Client: The target is 30S ribosomal protein S6 from Mucoromycota.

Target sequence: MVFYELFCISRTRLVEANLKDLVKQTSLIVMNKGGVVRNLKPMGEKQLPYRIRKHQEYHVQGYQWLMQFDANPTVVNEINKKLKIDPRVLRHAVIRLGSKLEDVVVSAEKTGTRV

Starting minibinder: SYERDYRRFLLPAFLAAVEFLEKKFGRKPSKKEVRAYVRKMEQTEGLRKYAKEFEEILEAYFKINGQ

Predicted structure:
């Protein structure tokens, strides 16, 4: 088990059910592979630092949320594959926070996706 | 506002847990089994403070679906 953080930017103006479904399906990927969801943190709608083009549209705002979870590293590949093609997702990144308590204590910095 | 937003995310996490347990057991999980799994998620500081909300969701879910 490794401790990860998913940072996700969803498109704005999603129907509430679509956002809930995205969160539910992402959580299920973790659970189905024997992982545990540790935290879900809604960050709200925010102006993007630069315009993102995704699925042939330009986006200047996004709904940001985090999920922290314990999982086997193979789960990261499955999350990346799902979120990359999901039209509700503008950007995502998975950060490895650590596999031990001492690794977690110092990890507050954003890094890229790592397995 | 953030507290209200967390409630929006608690329900899909709960429903994910129920669906996961249903697949794992090959049957619908009991209230006790779902409560035990939800308590694993509450072991972190992030979700522990929502233990009351998870219990409310659990009771409502099984009132509707366990009858």
């Amino acid at each position: 088990m490794v401790f990860y953080e998913l940072f996700c930017i969803s498109r704005t103006r999603l129907v509430e059910a679509n956002l809930k479904d995205l969160v539910k399906q992402t959580s299920l990927i973790v659970m189905n592979k024997g992982g545990v969801v540790r935290n879900l943190k809604p960050m709200g709608e925010k102006q993007l630092p630069y315009r993102i083009r995704k699925h042939q549209e330009y986006h200047v705002q996004g709904y940001q949320w985090l999920m922290q979870f314990d999982a086997n590293p193979t789960v990261v590949n499955e999350i990346n594959k799902k979120l990359k093609i999901d039209p509700r997702v503008l950007r995502h990144a998975v950060i490895r926070l650590g596999s031990k308590l001492e690794d977690v204590v110092v990890s507050a910095e954003k890094t890229g996706t790592r397995v | 506002s953030y507290e209200r937003d967390y409630r929006r995310f608690l329900l899909p996490a709960f429903l994910a847990a129920v669906e996961f347990l249903e697949k794992k057991f090959g049957r619908k999980p009991s209230k006790k089994e779902v409560r035990a799994y939800v308590r694993k998620m509450e072991q972190t500081e992030g979700l522990r403070k929502y233990a009351k909300e998870f219990e409310e969701i659990l009771e409502a879910y099984f009132k509707i679906n366990g009858q």

Consultant: Every structure and binding outcome here is a computed prediction, and none is measured.

Client: Does p.Thr44Trp in the binder improve or worsen binding?

Consultant: It worsens predicted binding, so the starting design remains our reference, the best so far. Binder Thr44, in a loop, rests against target Arg38 and hydrogen-bonds to its backbone. With tryptophan, no reliable bound arrangement emerges, perhaps because a bulky ring replaces the small, hydroxyl-bearing side chain.

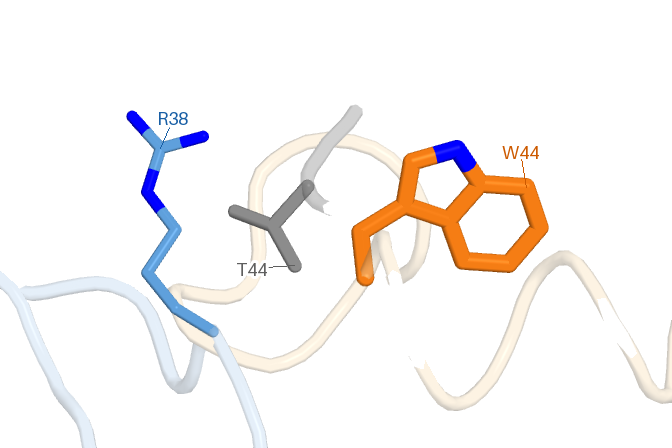
p.Thr44Trp is overlaid on the reference pose near target Arg38, with the old side chain gray, the new one orange and target residues blue. Throughout, dashed lines are the polar contacts of just the one model drawn; only those that persist from model to model count as bonds in the text.

Client: Is p.Ala16Pro a gain-of-affinity substitution?

Consultant: No, predicted affinity falls. Ala16, in the binder's first helix, touches target Leu28 and Met31. The proline candidate cannot be placed with confidence. Proline lacks the backbone hydrogen that a helix uses for bonding, so it probably distorts this stretch.

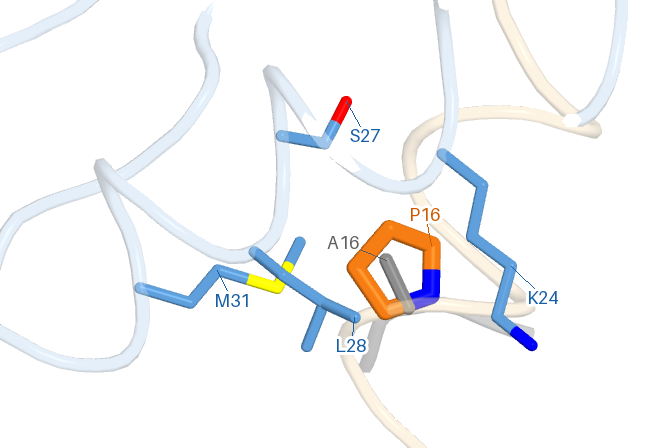
p.Ala16Pro is overlaid on the reference pose near target Leu28 and Met31.

Client: Compared with the reference, does p.Ala17Met bind better?

Consultant: No, modelled binding declines. Ala17, on the same helix, meets target Met31, and methionine leaves the binder's placement uncertain. Its long side chain may not fit there.

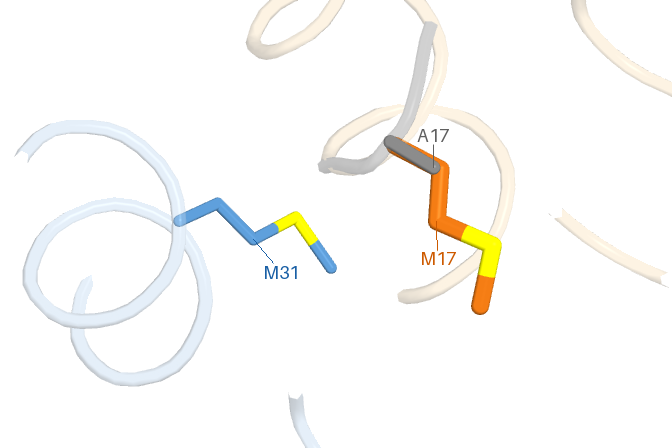
p.Ala17Met is overlaid on the reference pose beside target Met31.

Client: Does p.Lys40Arg help or hurt binding?

Consultant: It is predicted to hurt. Lys40, in the binder's second helix, lies against target Val36. Arginine keeps the positive charge, yet gives no dependable complex. The contacts don't reveal why.

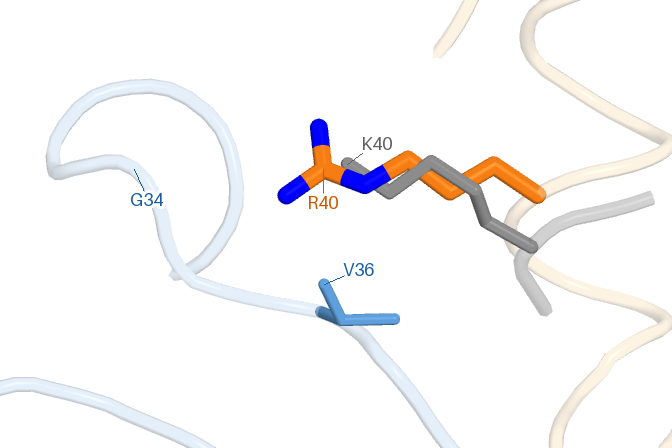
p.Lys40Arg is shown with target Gly34 and Val36.

Client: Does p.Lys40Ile raise affinity?

Consultant: No, expected affinity drops. A hydrophobic residue might seem a good partner for target Val36, but this candidate also lacks a convincing docking. With both replacements faring worse, neither charge nor hydrophobicity alone appears sufficient.

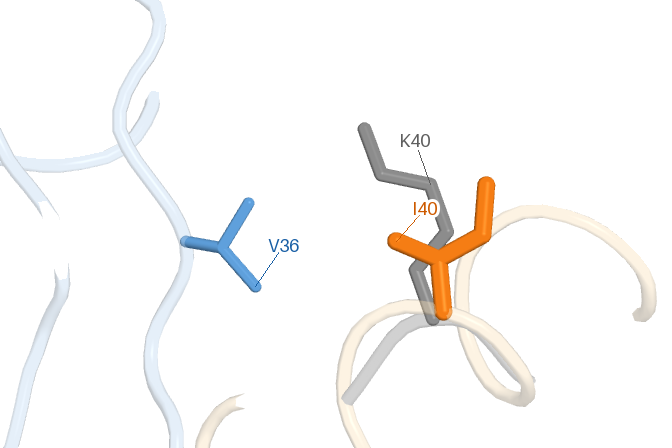
p.Lys40Ile is overlaid on the reference pose beside target Val36.

Client: Does the p.Pro12Ala candidate improve on the reference?

Consultant: Yes, predicted binding improves greatly, and it becomes the reference. Binder Ala12 touches target Lys20, Val23 and Lys24, just as proline does. The gains lie elsewhere on the first helix: binder Asp5 hydrogen-bonds to target Tyr63, binder Phe9 reaches target Leu19, and binder Leu11 meets target Lys20. A small, helix-friendly residue probably lets the whole segment sit better.

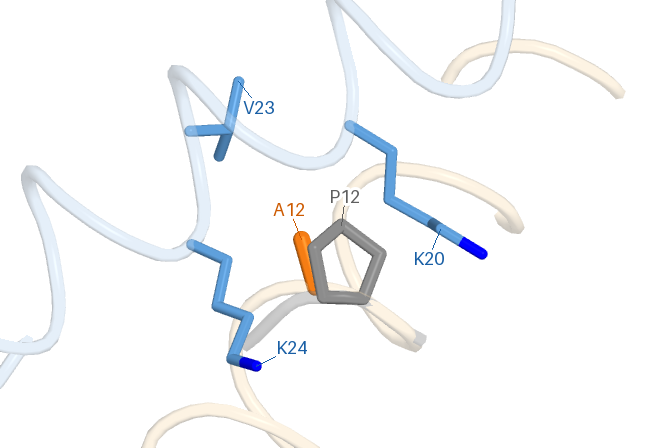
p.Pro12Ala is shown with target Lys20, Val23 and Lys24.

Client: Does p.Phe9Leu strengthen or weaken binding?

Consultant: Neither; it looks neutral in the prediction, so Phe9 stays. This first-helix ring nestles among target Leu19, Val23, Leu40, Pro42, Tyr63 and Trp65. Leucine gives up Leu19 and the aromatic partners but picks up target Lys41. New packing of binder Leu15 against target Lys20, and binder Glu19 against target Lys24, may compensate.

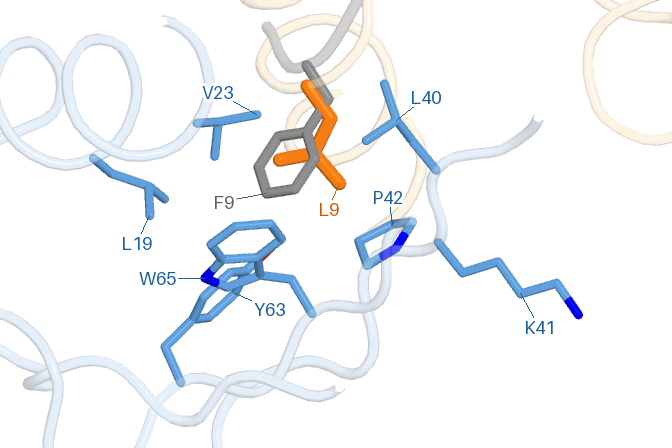
p.Phe9Leu is shown with target Leu19, Val23, Leu40, Lys41, Pro42, Tyr63 and Trp65.

Client: Is p.Leu15Gly a gain-of-affinity substitution?

Consultant: No, it reduces computed affinity. Binder Leu15 leans on target Lys24, which glycine hardly reaches, and binder Leu11 loses touch with target Lys20. Besides removing packing surface, glycine may loosen the first helix.

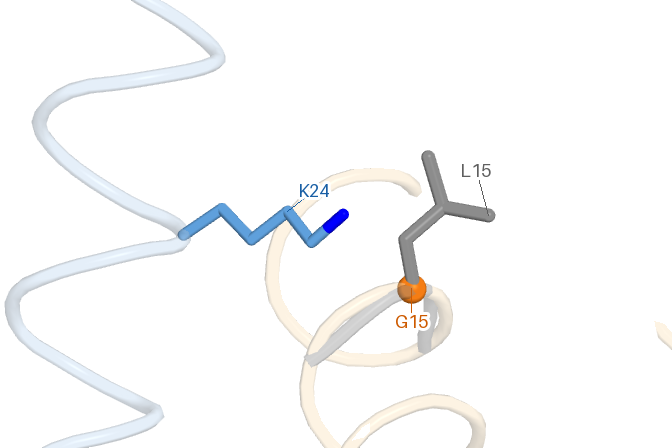
p.Leu15Gly is shown with target Lys24.

Client: Against the reference, does p.Phe9Met bind better?

Consultant: No, predicted binding declines. Methionine keeps target Leu40, Pro42 and Trp65 and adds Lys41, but loses Leu19, Val23 and Tyr63. In this sequence context, the flexible chain seems to fill the hydrophobic patch less well than the ring.

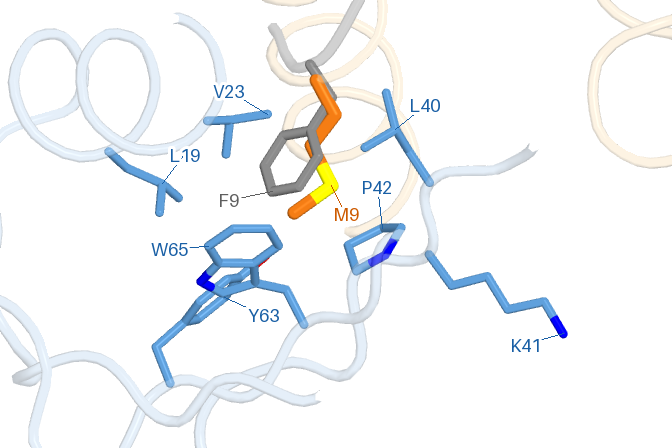
p.Phe9Met is shown with target Leu19, Val23, Leu40, Pro42, Tyr63 and Trp65.

Client: Can you tell me whether p.Arg8Met improves or worsens binding?

Consultant: It improves modelled binding and is carried into the reference. Arg8, in the binder's first helix, forms a salt bridge with target Glu16. Methionine gives that up, still touches Glu16, and extends to target Leu19 and Lys20. An exposed salt bridge competes with water, so covering leucine and the carbon stem of lysine may be worth more.

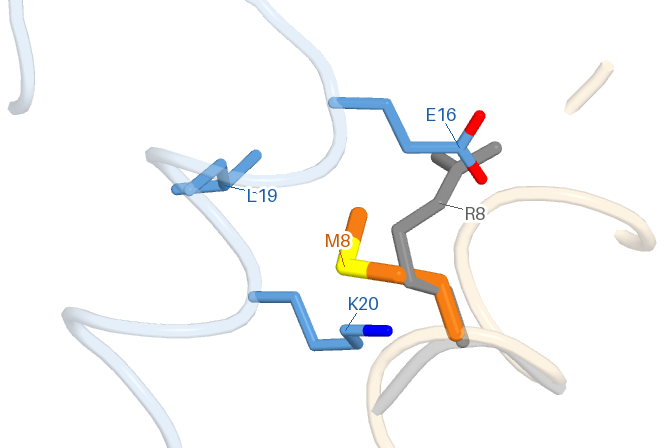
p.Arg8Met is shown with target Glu16, Leu19 and Lys20.

Client: Does p.Ala13Glu bring a gain in affinity?

Consultant: No, predicted affinity falls sharply. Binder Ala13, in the first helix, only grazes target Ser27, Met31 and Leu40. With glutamate, the binder docks differently, the new residue touching target Tyr50 and forming a salt bridge with target Arg91. The original, largely nonpolar spot probably cannot accommodate a larger, charged group.

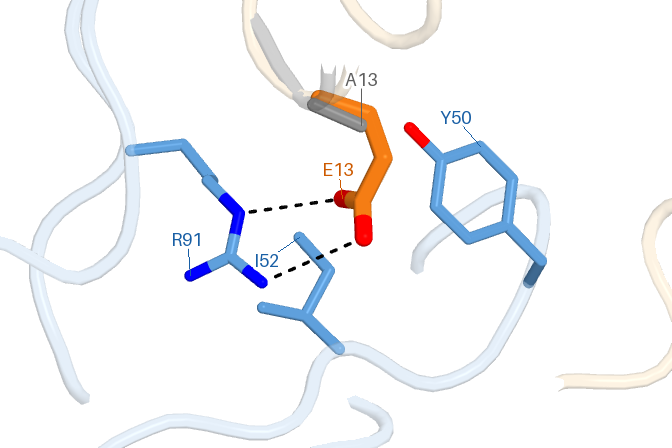
p.Ala13Glu is shown near target Tyr50, Ile52 and Arg91, with the reference binder overlaid on the candidate's pose.

Client: With Met8 now in the binder, does p.Phe9Met improve on the reference?

Consultant: No, expected binding is on a par, and Phe9 stays. Methionine again contacts target Leu40, Lys41, Pro42 and Trp65 while losing Leu19 and Tyr63, but now retains Val23. That contact, and binder Met8 covering target Leu19, may explain why the same substitution is tolerated here.

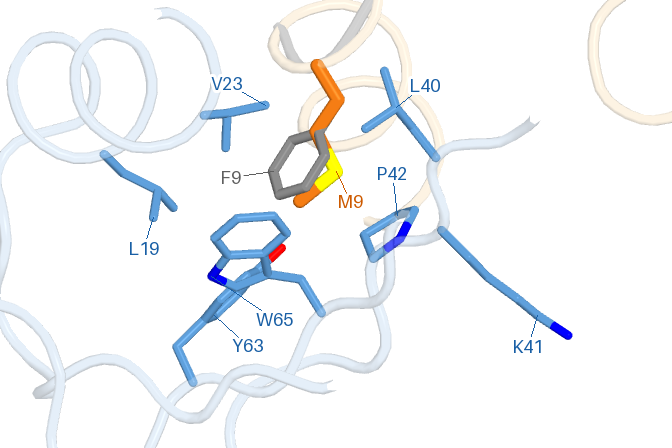
p.Phe9Met is shown with target Leu19, Val23, Leu40, Lys41, Pro42 and Trp65.

Client: Is binding better or worse with p.Glu19Trp?

Consultant: Far worse, by prediction. Glu19, in the binder's first helix, makes a salt bridge with target Lys24 and touches target Leu28. Tryptophan merely rests against Lys24. This charge pair appears to matter, although the ring's bulk could also contribute.

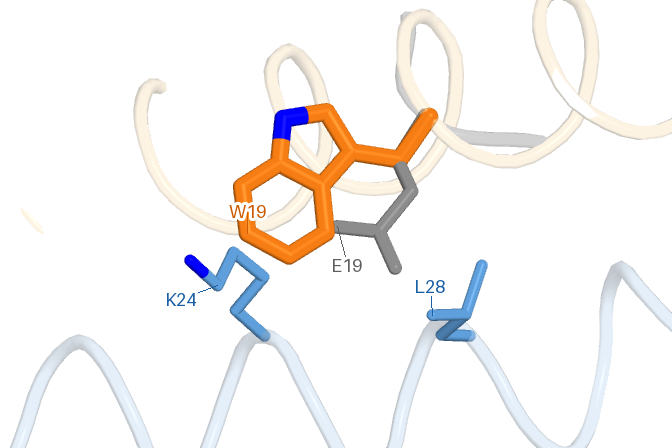
p.Glu19Trp is shown with target Lys24 and Leu28.

Client: Is p.Tyr6Met a gain-of-affinity substitution?

Consultant: Yes, computed affinity improves, making this candidate the reference. Tyr6, early in the binder's first helix, touches target Pro42 and hydrogen-bonds to the backbone of target Leu40. Methionine loses the bond but packs against both residues. A pliable nonpolar chain may suit this strand better.

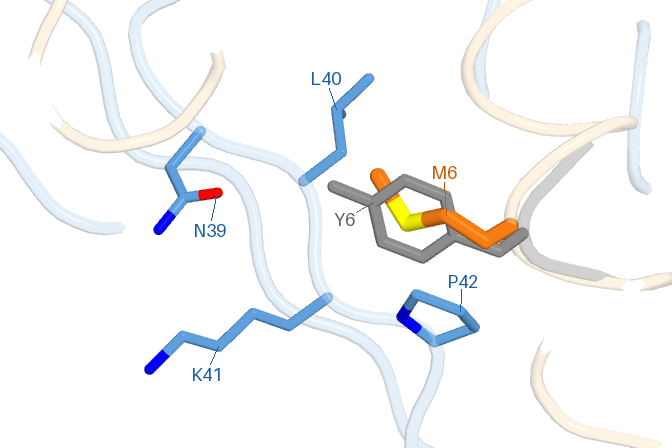
p.Tyr6Met is shown with target Asn39, Leu40, Lys41 and Pro42.

Client: Does the p.Leu47Gln version bind better than that reference?

Consultant: No, modelled binding declines. Leu47, in a binder loop, lies along target Val37, Arg38 and Asn39. Glutamine loses Val37. Farther away, binder Phe9 parts from target Leu19, and binder Ala16 from target Ser27. The polar replacement may therefore shift how the whole binder sits.

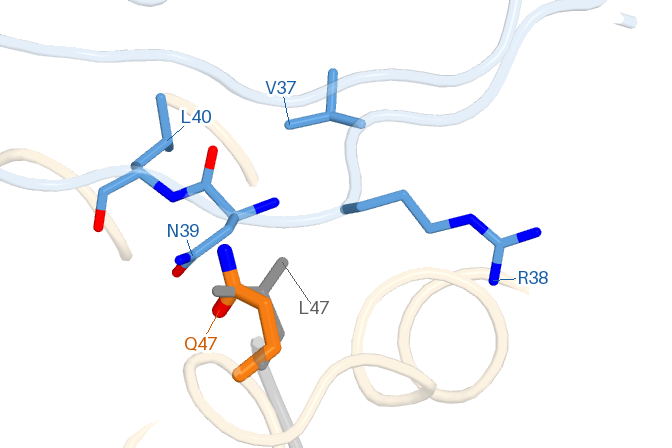
p.Leu47Gln is shown with target Val37, Arg38 and Asn39.

Client: Does p.Ala12Leu improve or worsen binding?

Consultant: It worsens predicted binding severely. Binder Ala12 fits against Lys20, Val23 and Lys24 on the target's helix, whereas leucine yields no trustworthy placement. Its bulk probably holds the helices apart.

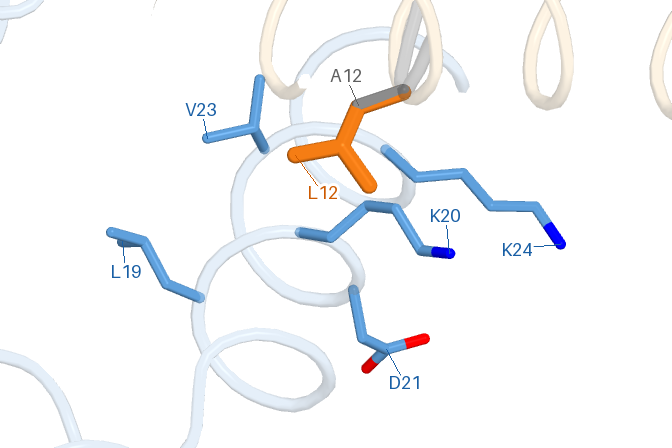
p.Ala12Leu is overlaid on the reference pose near target Lys20, Val23 and Lys24.

Client: Does p.Asp5Glu increase affinity?

Consultant: No, expected affinity is essentially unchanged, and the binder keeps Asp5. Either acid at this first-helix position touches target Pro42 and Tyr63 and hydrogen-bonds to the latter, so extra length seems to add nothing.

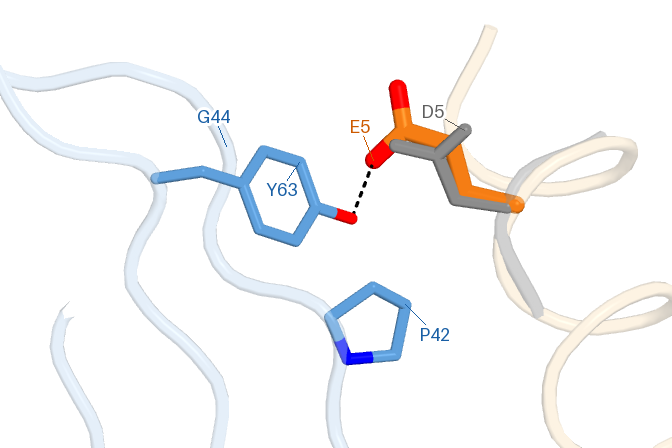
p.Asp5Glu is shown with target Pro42 and Tyr63.

Client: Compared with the reference, does p.Phe20Trp improve binding?

Consultant: No, predicted binding is comparable, so Phe20 stays in the binder's first helix. Both rings lie against target Met31 and Asn32. Tryptophan adds a hydrogen bond to the Met31 backbone without evident benefit.

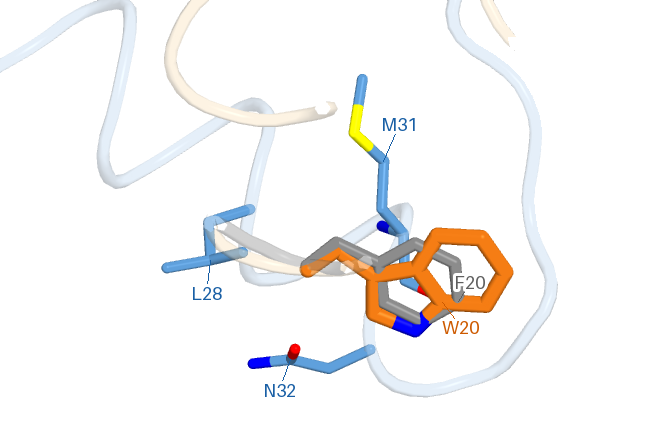
p.Phe20Trp is shown with target Leu28, Met31 and Asn32.

Client: Does p.Ala17Val help or hurt binding?

Consultant: Neither; it is modelled as neutral and is not kept. Valine preserves the contact with target Met31, while binder Met41 loses its own contact with that residue. There seems to be room here for valine, though not for the longer methionine.

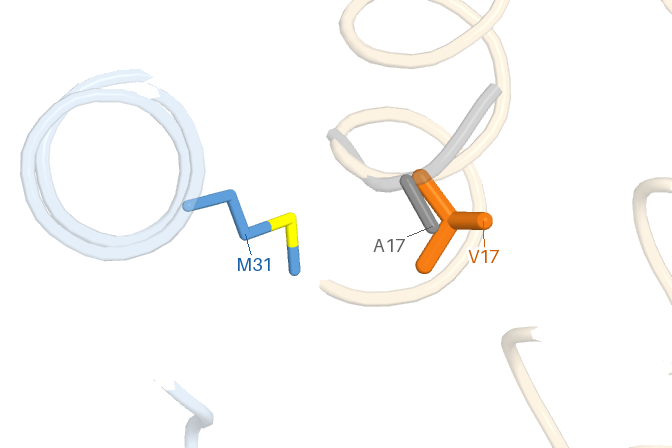
p.Ala17Val is shown with target Met31.

Client: Which candidate ranks best overall?

Consultant: The one combining p.Tyr6Met, p.Arg8Met and p.Pro12Ala. Its predicted binding is far better than the starting design's, and its interface is modelled with confidence.

Its sequence: SYERDMRMFLLAAFLAAVEFLEKKFGRKPSKKEVRAYVRKMEQTEGLRKYAKEFEEILEAYFKINGQ

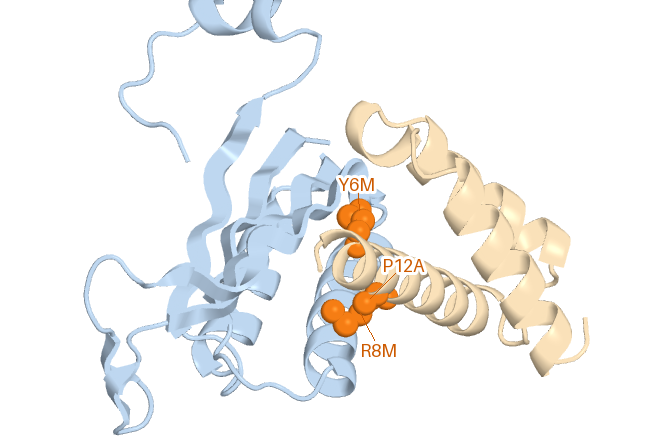
The whole complex shows the target in pale blue and the binder in pale orange, with side chains that differ from the start as orange spheres.

Client: What does this target want from a binder?

Consultant: The predictions favor a regular first helix with small residues facing the target's helix: alanine at binder positions 12, 13 and 16, and alanine or valine at 17. They favor hydrophobic side chains nearby, with methionine at 6 and 8, leucine at 15, and phenylalanine at 9 in the patch around target Val23, Leu40 and Trp65. Leucine or methionine can match that phenylalanine in some contexts, but neither beats it.

Around this core, they favor binder Glu19 paired with target Lys24, Thr44 and Leu47 of the binder's loop along the strand bearing target Arg38, and lysine over arginine or isoleucine at binder position 40. Either acid serves at 5, and phenylalanine or tryptophan at 20.

They argue against proline or glycine within the contact helix, tryptophan at 44 and glutamine at 47. The largest predicted losses come from bulk at 12, a negative charge at 13, and trading the salt bridge at 19 for a large ring.